Nanobody mutations against a Corynebacterium RapZ C-terminal domain-containing protein

The target is a RapZ C-terminal domain-containing protein from Corynebacterium, or possibly one domain of it: MITIISIGKKYDQPQPCDIHLDATEWPTPPPGHRKADGRHPAIQTSVLTRNPIIFEHLLLTAQFAQRLAQEQDQVTVVIECSEGIHRSVAGAEALLAYVTELGEEATVFHRDLGRRSA

The starting nanobody, numbered sequentially like the target and not by an antibody scheme: QVQLQESGGGLVQAGGSLRLSCAASGNTDNINSMGWYRQAPGKEREFVASILISLGARYADSVKGRFTISRDNAKNTVYLQMNSLKPEDTAVYYCAVLKRGGGISSTAKRYWGQGTQVTVSS

This is the structural model for those sequences.
């Protein structure tokens, strides 16, 4: 079982995990899109495709998580950005899809998404 | 629930081409990706190609440059154009969709078609 958790540095500290990604320096979504969150396809596209290294890093992370899942029953991946709304959420959604395509059972949890200020 | 109908398999000589189709019907809500997998006799099912709505197409290394995945969103249909086919491409090809609920917590689920046979002769 792979569990993927998106978090914001603005809130509680990260829980213990096997893999930690820091998405704070990833591209931010354009101003016209900021009302949506990282579950929205337009946000995922704007954050994840402007720099091919980010996309490659997510694919390698999925492969590593799959490899760890052969060694242990639970694998926890934490993806972190500043507020836990856009970048880490987008990365977590993409990682969920990639590990599932590799044949692994996976869940996603957006820890801080419900904590957004108006 | 979602139902997948594959078509377009068959017998072709090496170097030839085939085009696979897969139409999704029934409950098509929350489809996040559509893709193709294949299974040769005595081997495990392996990833071939997928198309995610947000990130576009992705391919296994063994098929890059030869296969092209595309999607008709209005019809919930995915296609696999297979060019320069090799005997090693012989397999049952399975359509798959990945669905994920829209909540803050969810599990991704994969749904499978019945498969279509592709046979590439020397």
């Amino acid at each position: 079982m792979i569990t993927i958790i998106s978090i914001g540095k603005k809130y509680d500290q990260p829980q213990p995990c096997d893999i930690h990604l820091d998405a704070t320096e990833w591209p931010t979504p354009p101003p016209g899109h900021r009302k949506a969150d990282g579950r929205h396809p337009a946000i995922q596209t704007s954050v994840l495709t402007r720099n091919p290294i980010i996309f490659e890093h997510l694919l390698l992370t999925a492969q590593f998580a799959q490899r760890l899942a052969q060694e242990q029953d639970q694998v926890t991946v934490v993806i972190e950005c500043s507020e836990g709304i856009h970048r880490s959420v987008a990365g977590a959604e993409a990682l969920l899809a990639y590990v599932t395509e590799l044949g692994e059972e996976a869940t996603v949890f957006h820890r801080d998404l419900g904590r957004r200020s108006a | 629930q979602v139902q997948l109908q594959e078509s377009g398999g068959g017998l072709v000589q090496a170097g030839g081409s085939l085009r696979l189709s897969c139409a999704a019907s029934g409950n098509t809500d929350n489809i996040n990706s559509m893709g193709w997998y294949r299974q040769a006799p005595g081997k495990e099912r392996e990833f071939v190609a997928s198309i995610l709505i947000s990130l576009g197409a992705r391919y296994a290394d063994s098929v890059k440059g030869r296969f092209t995945i595309s999607r008709d969103n209005a019809k919930n249909t995915v296609y696999l154009q297979m060019n320069s086919l090799k005997p090693e491409d012989t397999a049952v090809y399975y359509c798959a969709v990945l669905k994920r609920g829209g909540g803050i917590s969810s599990t991704a689920k994969r749904y499978w078609g019945q498969g279509t046979q592709v046979t590439v002769s020397s």

All structures here are computed models, so every binding outcome is a prediction and not a measurement.

1. The nanobody mutations p.Ser33Ile, p.Gly56Ile, p.Ser105Val and p.Ser106Ala together make the modelled interaction stronger than in the starting design. In CDR1, Ile33 reaches target Tyr98, while in CDR2, Ile56 lies against target Leu48, Thr49 and Phe55, where glycine has no lasting contact. In CDR3, Val105 trades a hydrogen bond to the backbone of target Val108 for packing against target Phe109, and Ala106 keeps its main-chain pairing with that valine. The added nonpolar contact probably helps, though no single mutation can take the credit. This variant becomes the baseline.

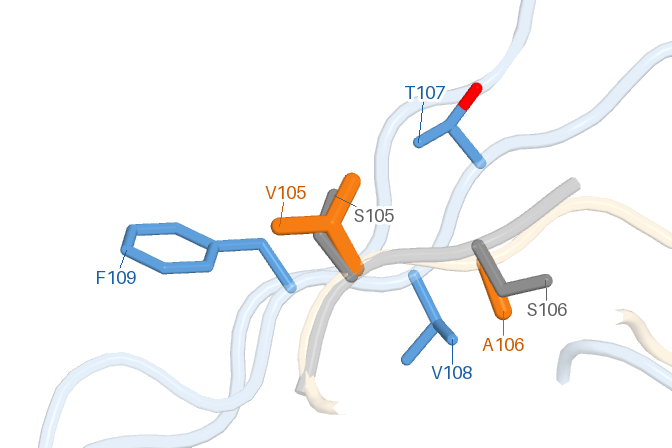
Mutations p.Ser106Ala and p.Ser105Val beside target Thr107, Val108 and Phe109, with old side chains gray, new ones orange and target residues blue. Each close-up shows one of several predicted models, with close polar atoms joined by dashes; a bond that most other predictions lack is treated as absent in the text.

2. Combining p.Ser54Gln, p.Arg58His, p.Arg100Asn and p.Ala106Tyr scores far below the baseline. In CDR2, Gln54 loses serine's contacts with target Gln44 and Thr45, and His58 loses the salt bridge to target Glu101. In CDR3, Asn100 replaces the salt bridge to target Glu93 with a hydrogen bond. Tyr106 adds contacts with target Glu93, Leu96 and Val108, but these apparently cannot offset the losses, among which the charge pairs are likely suspects. The variant is dropped.

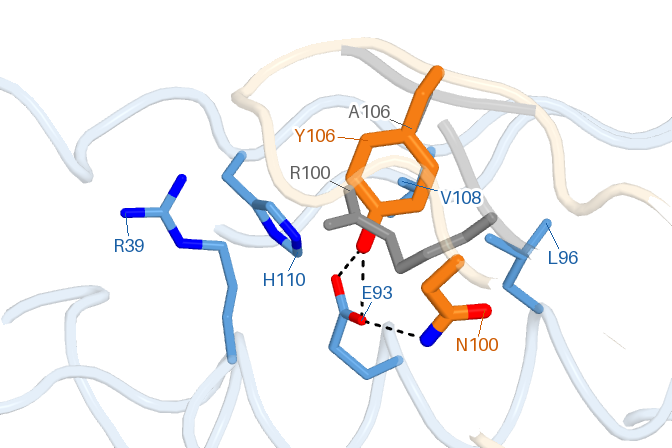
Mutations p.Ala106Tyr and p.Arg100Asn with target Arg39, Glu93, Leu96 and Val108.

3. With p.Leu98Lys alone, predicted affinity is much lower. This CDR3 leucine rests on Ala97 and Thr100 of a target helix. Lysine hydrogen-bonds to the backbone of target Thr100 but leaves Ala97, and binder Arg110 loses its hold on target Glu101. A charged group seems to fit poorly in this packed spot, even with a glutamate nearby. Leu98 stays.

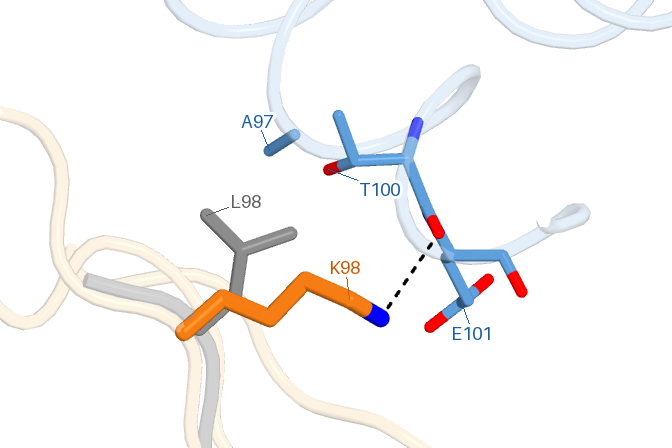
Mutation p.Leu98Lys beside target Ala97, Thr100 and Glu101.

4. The pair p.Arg58Thr and p.Thr107Val is predicted to bind worse. Binder Arg58 both leans on target Leu59 and forms a salt bridge with target Glu101, whereas the short threonine only grazes target Leu59 and Tyr98. In CDR3, Val107 keeps the existing contact with target Thr107, which makes binder position 58 the likelier cause. Neither mutation is kept.

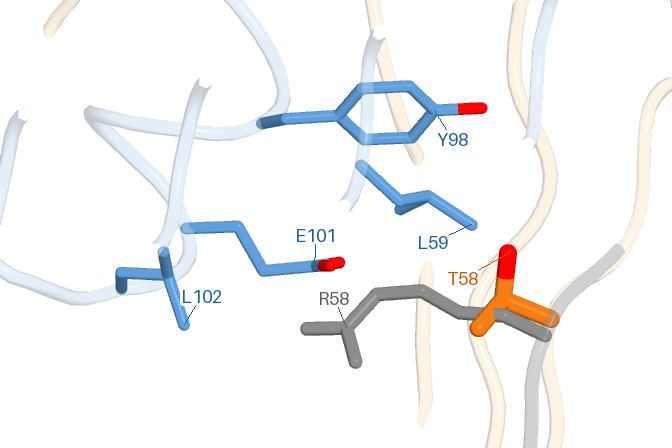
Mutation p.Arg58Thr with target Leu59, Tyr98 and Glu101.

5. On its own, p.Arg58Leu weakens the modelled interaction. Leucine keeps the contact with target Leu59 and adds target Tyr98, while binder Ile33 shifts from that tyrosine to target Ala97 and Glu101. The salt bridge is gone, which suggests that nonpolar packing here cannot stand in for a positive charge. The baseline retains Arg58.

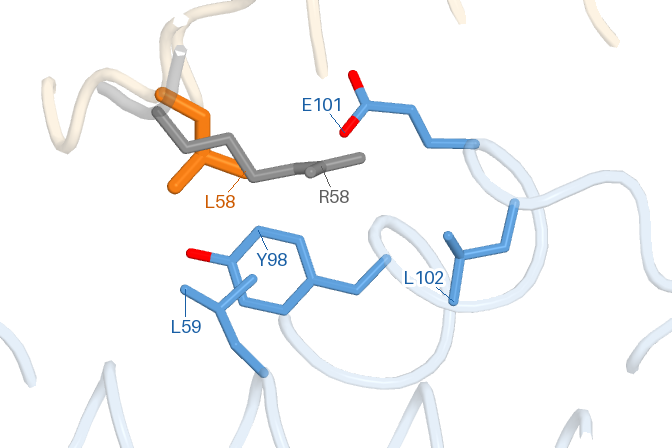
Mutation p.Arg58Leu among target Leu59, Tyr98, Glu101 and Leu102.

6. A variant carrying p.Ser50Lys, p.Leu98Val, p.Ala106Glu and p.Arg110Lys is predicted to bind far worse. Lys50 in CDR2 forms a salt bridge with target Glu101 in place of serine's hydrogen bond, but binder Arg58 loses its own bridge. Glu106 puts a negative charge near target Glu93, Lys110 lacks arginine's hydrogen bond to the backbone of target Thr100, and Val98 still sits on the helix. Charge repulsion and competition for Glu101 are both plausible, but they cannot be separated here. The whole set is discarded.

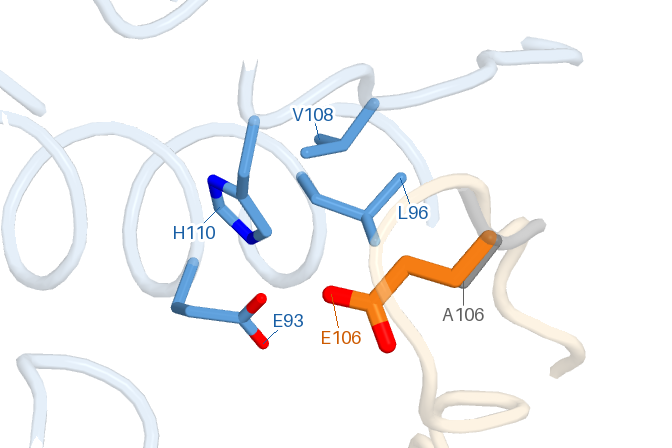
Mutation p.Ala106Glu near target Glu93, Leu96 and Val108.

7. Mutation p.Arg58Lys leaves predicted affinity about the same. Like arginine, lysine lays its long chain against target Leu59 and pairs its charge with target Glu101. Read alongside the leucine variant, this supports the idea that the position needs reach and a positive charge, which either residue supplies. With no gain, the baseline keeps arginine.

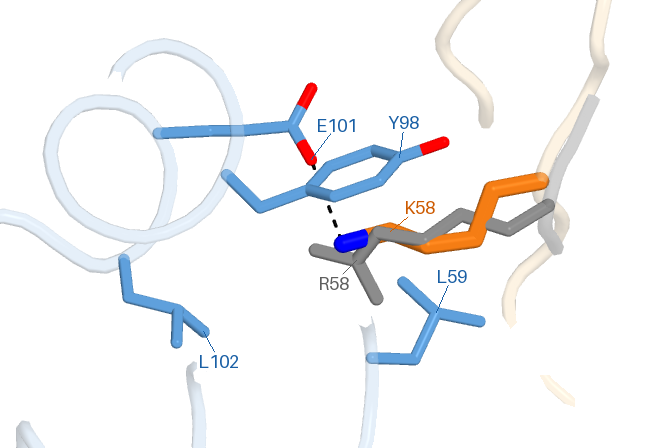
Mutation p.Arg58Lys beside target Leu59, Tyr98 and Glu101.

8. Together, p.Asn32Gln and p.Gly101Ser score above the baseline. The contacts do not explain why. In CDR1, Asn32 rests against target Ala97, whereas Gln32 only brushes target Gln44 and Ala97, and CDR3 position 101 has no stable target contact before or after. Binder Ile33 does move from target Tyr98 to Ala97 and Glu101, but that shift also accompanies p.Arg58Leu. Both mutations join the baseline.

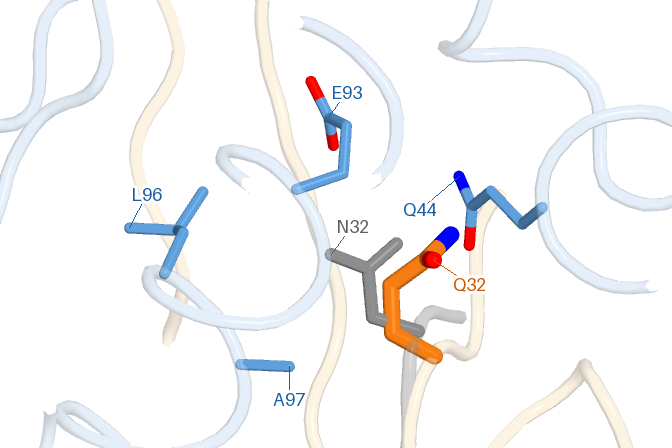
Mutation p.Asn32Gln with target Gln44, Glu93 and Ala97.

9. With p.Ile33Asn, the variant scores about level with the baseline. Isoleucine lies against target Ala97 and Glu101. Asparagine still touches that alanine, and it hydrogen-bonds both to the alanine's backbone and to the glutamate. Polar bonding appears to be an even trade for nonpolar contact at this CDR1 site. Ile33 remains.

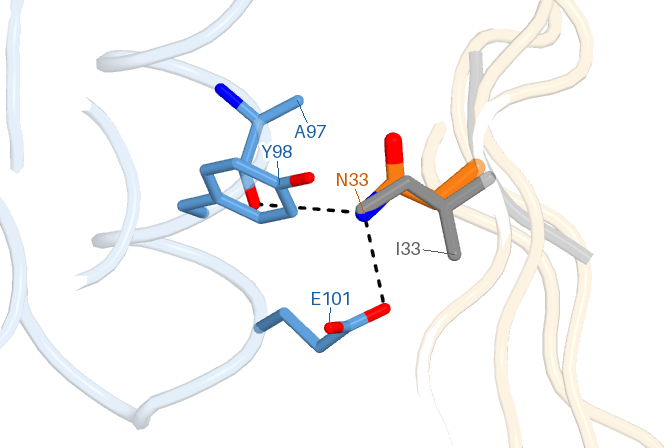
Mutation p.Ile33Asn near target Ala97, Tyr98 and Glu101.

10. The single mutation p.Leu98Val raises predicted affinity and is carried forward. Valine keeps leucine's contacts with target Thr100 and Glu101 while giving up target Ala97, and binder Ile33 regains target Tyr98. A smaller nonpolar side chain may let its neighbours settle better against the helix. The same mutation is part of variant 6, which shows how a combination can hide a useful change.

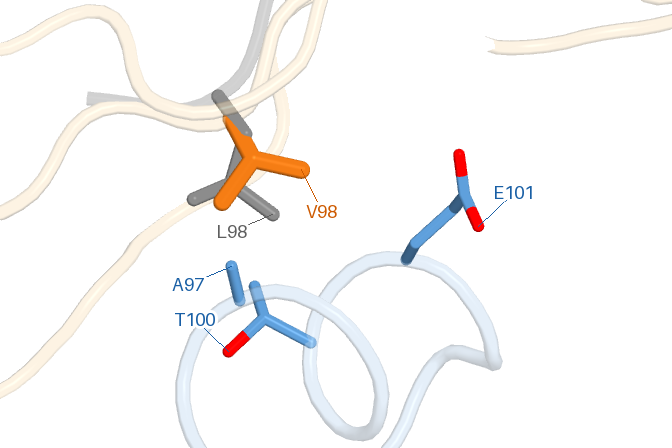
Mutation p.Leu98Val beside target Ala97, Thr100 and Glu101.

11. After p.Leu52Val and p.Thr107Glu, the modelled interaction gets weaker. Val52 in CDR2 still meets target Tyr98, although neighbouring Ile53 loses target Pro41. Binder Glu107 gives up threonine's hydrogen bond to the backbone of target Ala106 and only skims the surface. Either loss could matter, and new contacts from binder Gln32 and Val98 evidently do not compensate. The baseline is unchanged.

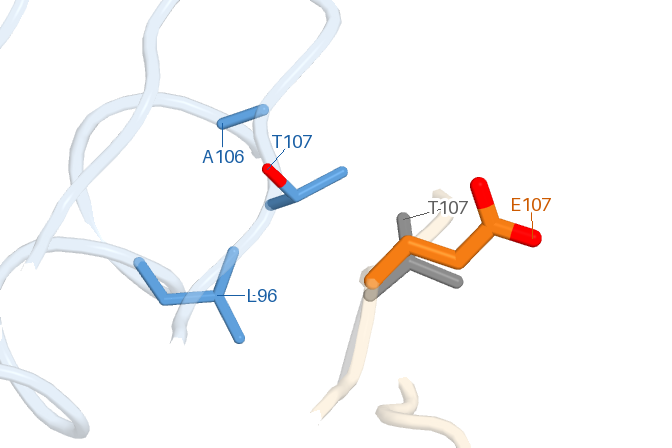
Binder mutation p.Thr107Glu with the target's Leu96, Ala106 and Thr107.

12. The p.Ile56Ala variant is predicted to bind about as well as the baseline. Alanine no longer reaches target Leu48 or Thr49, but it still touches target Phe55. Isoleucine's extra contacts therefore seem to add little, a reminder that a visible contact need not carry much energy. Ile56 stays in place.

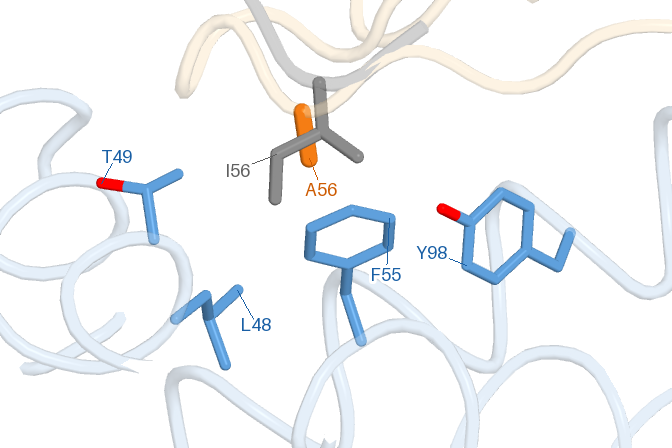
Mutation p.Ile56Ala near target Leu48, Thr49 and Phe55.

13. At the same site, p.Ile56Val makes no appreciable difference to predicted affinity. Of isoleucine's partners, valine retains only target Phe55, just as alanine does. This CDR2 position appears indifferent to size across these nonpolar residues, and the baseline again keeps isoleucine.

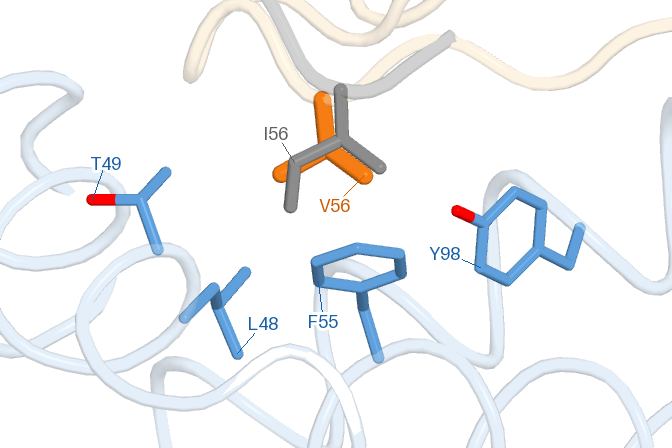
Mutation p.Ile56Val with target Leu48, Thr49, Phe55 and Tyr98.

14. Pairing p.Ile56Lys with p.Arg100Asn lowers predicted affinity. Lys56 touches only target Phe55, a pattern already tolerated with alanine and valine. Asn100 hydrogen-bonds to target Glu93 and contacts target Leu96, but it lacks arginine's salt bridge to that glutamate. The cost could come from the missing bridge, from placing lysine's charge by a nonpolar patch, or from both. Neither mutation is adopted.

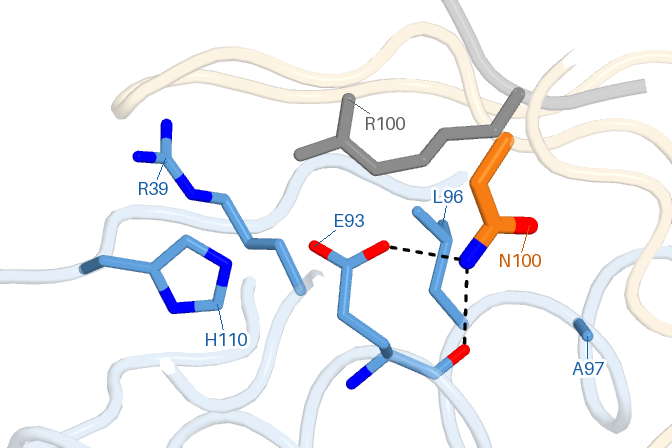
Mutation p.Arg100Asn beside target Arg39, Glu93 and Leu96.

15. With p.Leu52Ile, the modelled interaction is about as strong as before. Isoleucine keeps target Tyr98 and adds target Ala94. Further along CDR2, Leu55 gains target Thr49, while Ile53 loses target Pro41 and Ser54 loses target Thr45. The loop seems to redistribute its contacts without a net benefit, so Leu52 is retained.

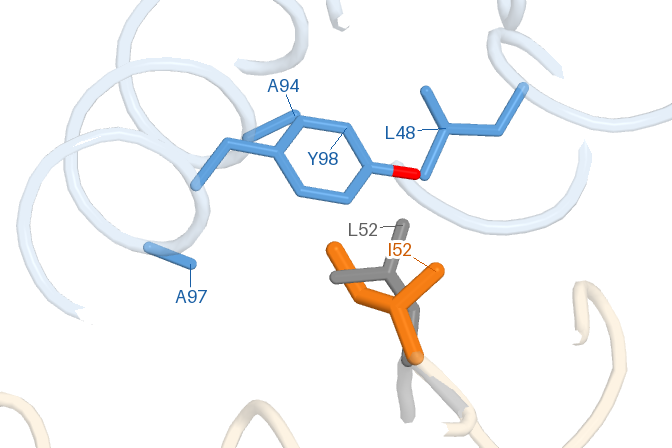
Mutation p.Leu52Ile among target Leu48, Ala94, Ala97 and Tyr98.

16. The combination of p.Ser54Tyr and p.Ile104Leu scores on a par with the baseline. Tyr54 keeps serine's contacts with target Gln44 and Thr45 and extends to target Leu48 and Thr49. In CDR3, Leu104 preserves the main-chain bond to target His110 and the contact with target Leu113, but it no longer packs against target Phe109 or His110. A gain and a loss may cancel, or both changes may be neutral. The baseline stands.

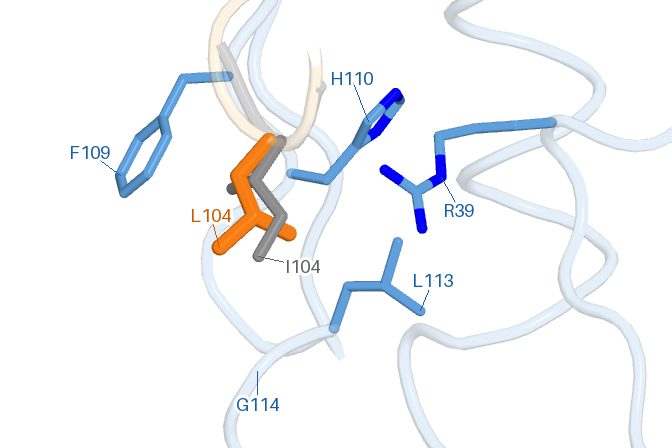
Mutation p.Ile104Leu near target Phe109, His110 and Leu113.

17. A variant with p.Gly103Ile and p.Ala106Ser, both in CDR3, scores below the baseline. Where glycine makes only glancing contact, the Ile103 backbone hydrogen-bonds to target Arg39, and Ser106 adds a bond to target Glu93 while staying paired with target Val108. However, binder Ile104 loses its packing against target His110, as does binder Val105 against target Phe109. The new polar bonds may be worth less than that packing, and both mutations are left out.

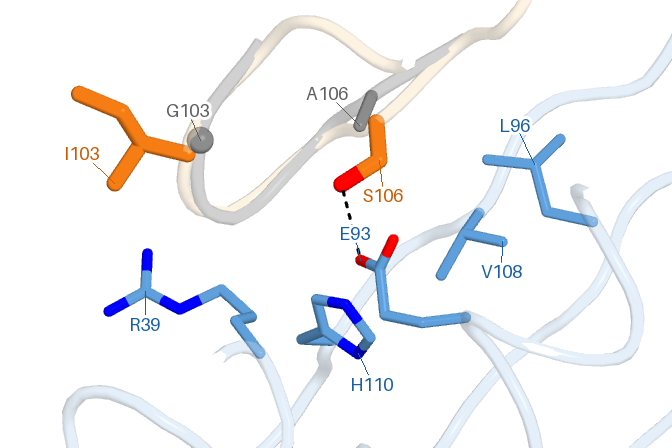
Mutations p.Ala106Ser and p.Gly103Ile with target Arg39, Glu93, Val108 and His110.

The best design overall is variant 10, which carries p.Asn32Gln, p.Ser33Ile, p.Gly56Ile, p.Leu98Val, p.Gly101Ser, p.Ser105Val and p.Ser106Ala. It is predicted to bind far better than the starting nanobody, and its interface is modelled with confidence.

Its sequence is: QVQLQESGGGLVQAGGSLRLSCAASGNTDNIQIMGWYRQAPGKEREFVASILISLIARYADSVKGRFTISRDNAKNTVYLQMNSLKPEDTAVYYCAVVKRSGGIVATAKRYWGQGTQVTVSS

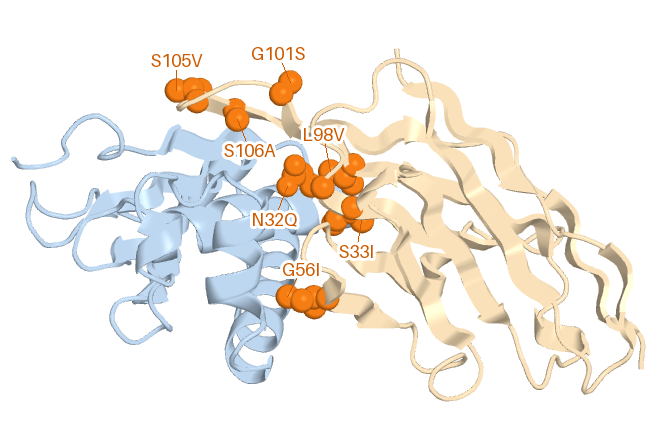
The whole final complex, with the target pale blue, the binder pale orange and side chains that differ from the start as orange spheres.

For this target, the predictions favor a binder that surrounds target Glu101 with polar partners. Framework Tyr37 and CDR3 Arg110 bond to its backbone, binder Ser50 bonds to its side chain, and binder position 58 supplies a long, positive arginine or lysine. Binder Arg100 pairs with target Glu93 and looks worth keeping despite the nearby target Arg39, although its replacement is only tested in combinations.

Against the same helix, the models prefer a compact nonpolar residue at binder position 98, with valine ahead of leucine. Along the target strand, binder residues 104 and 106 pair through their backbones with target His110 and Val108, binder Thr107 bonds to the backbone of target Ala106, and binder Ile104 and Val105 cover target Phe109. Other binder sites allow more freedom: isoleucine or asparagine at 33, leucine or isoleucine at 52, and alanine, valine or isoleucine at 56.

The predictions argue most clearly against lysine at binder position 98 and against removing the positive charge at 58. With less certainty, because these changes come with other mutations, they also disfavor asparagine at binder position 100, glutamate at 107, and tyrosine, glutamate or serine in place of the small, nonpolar alanine at 106.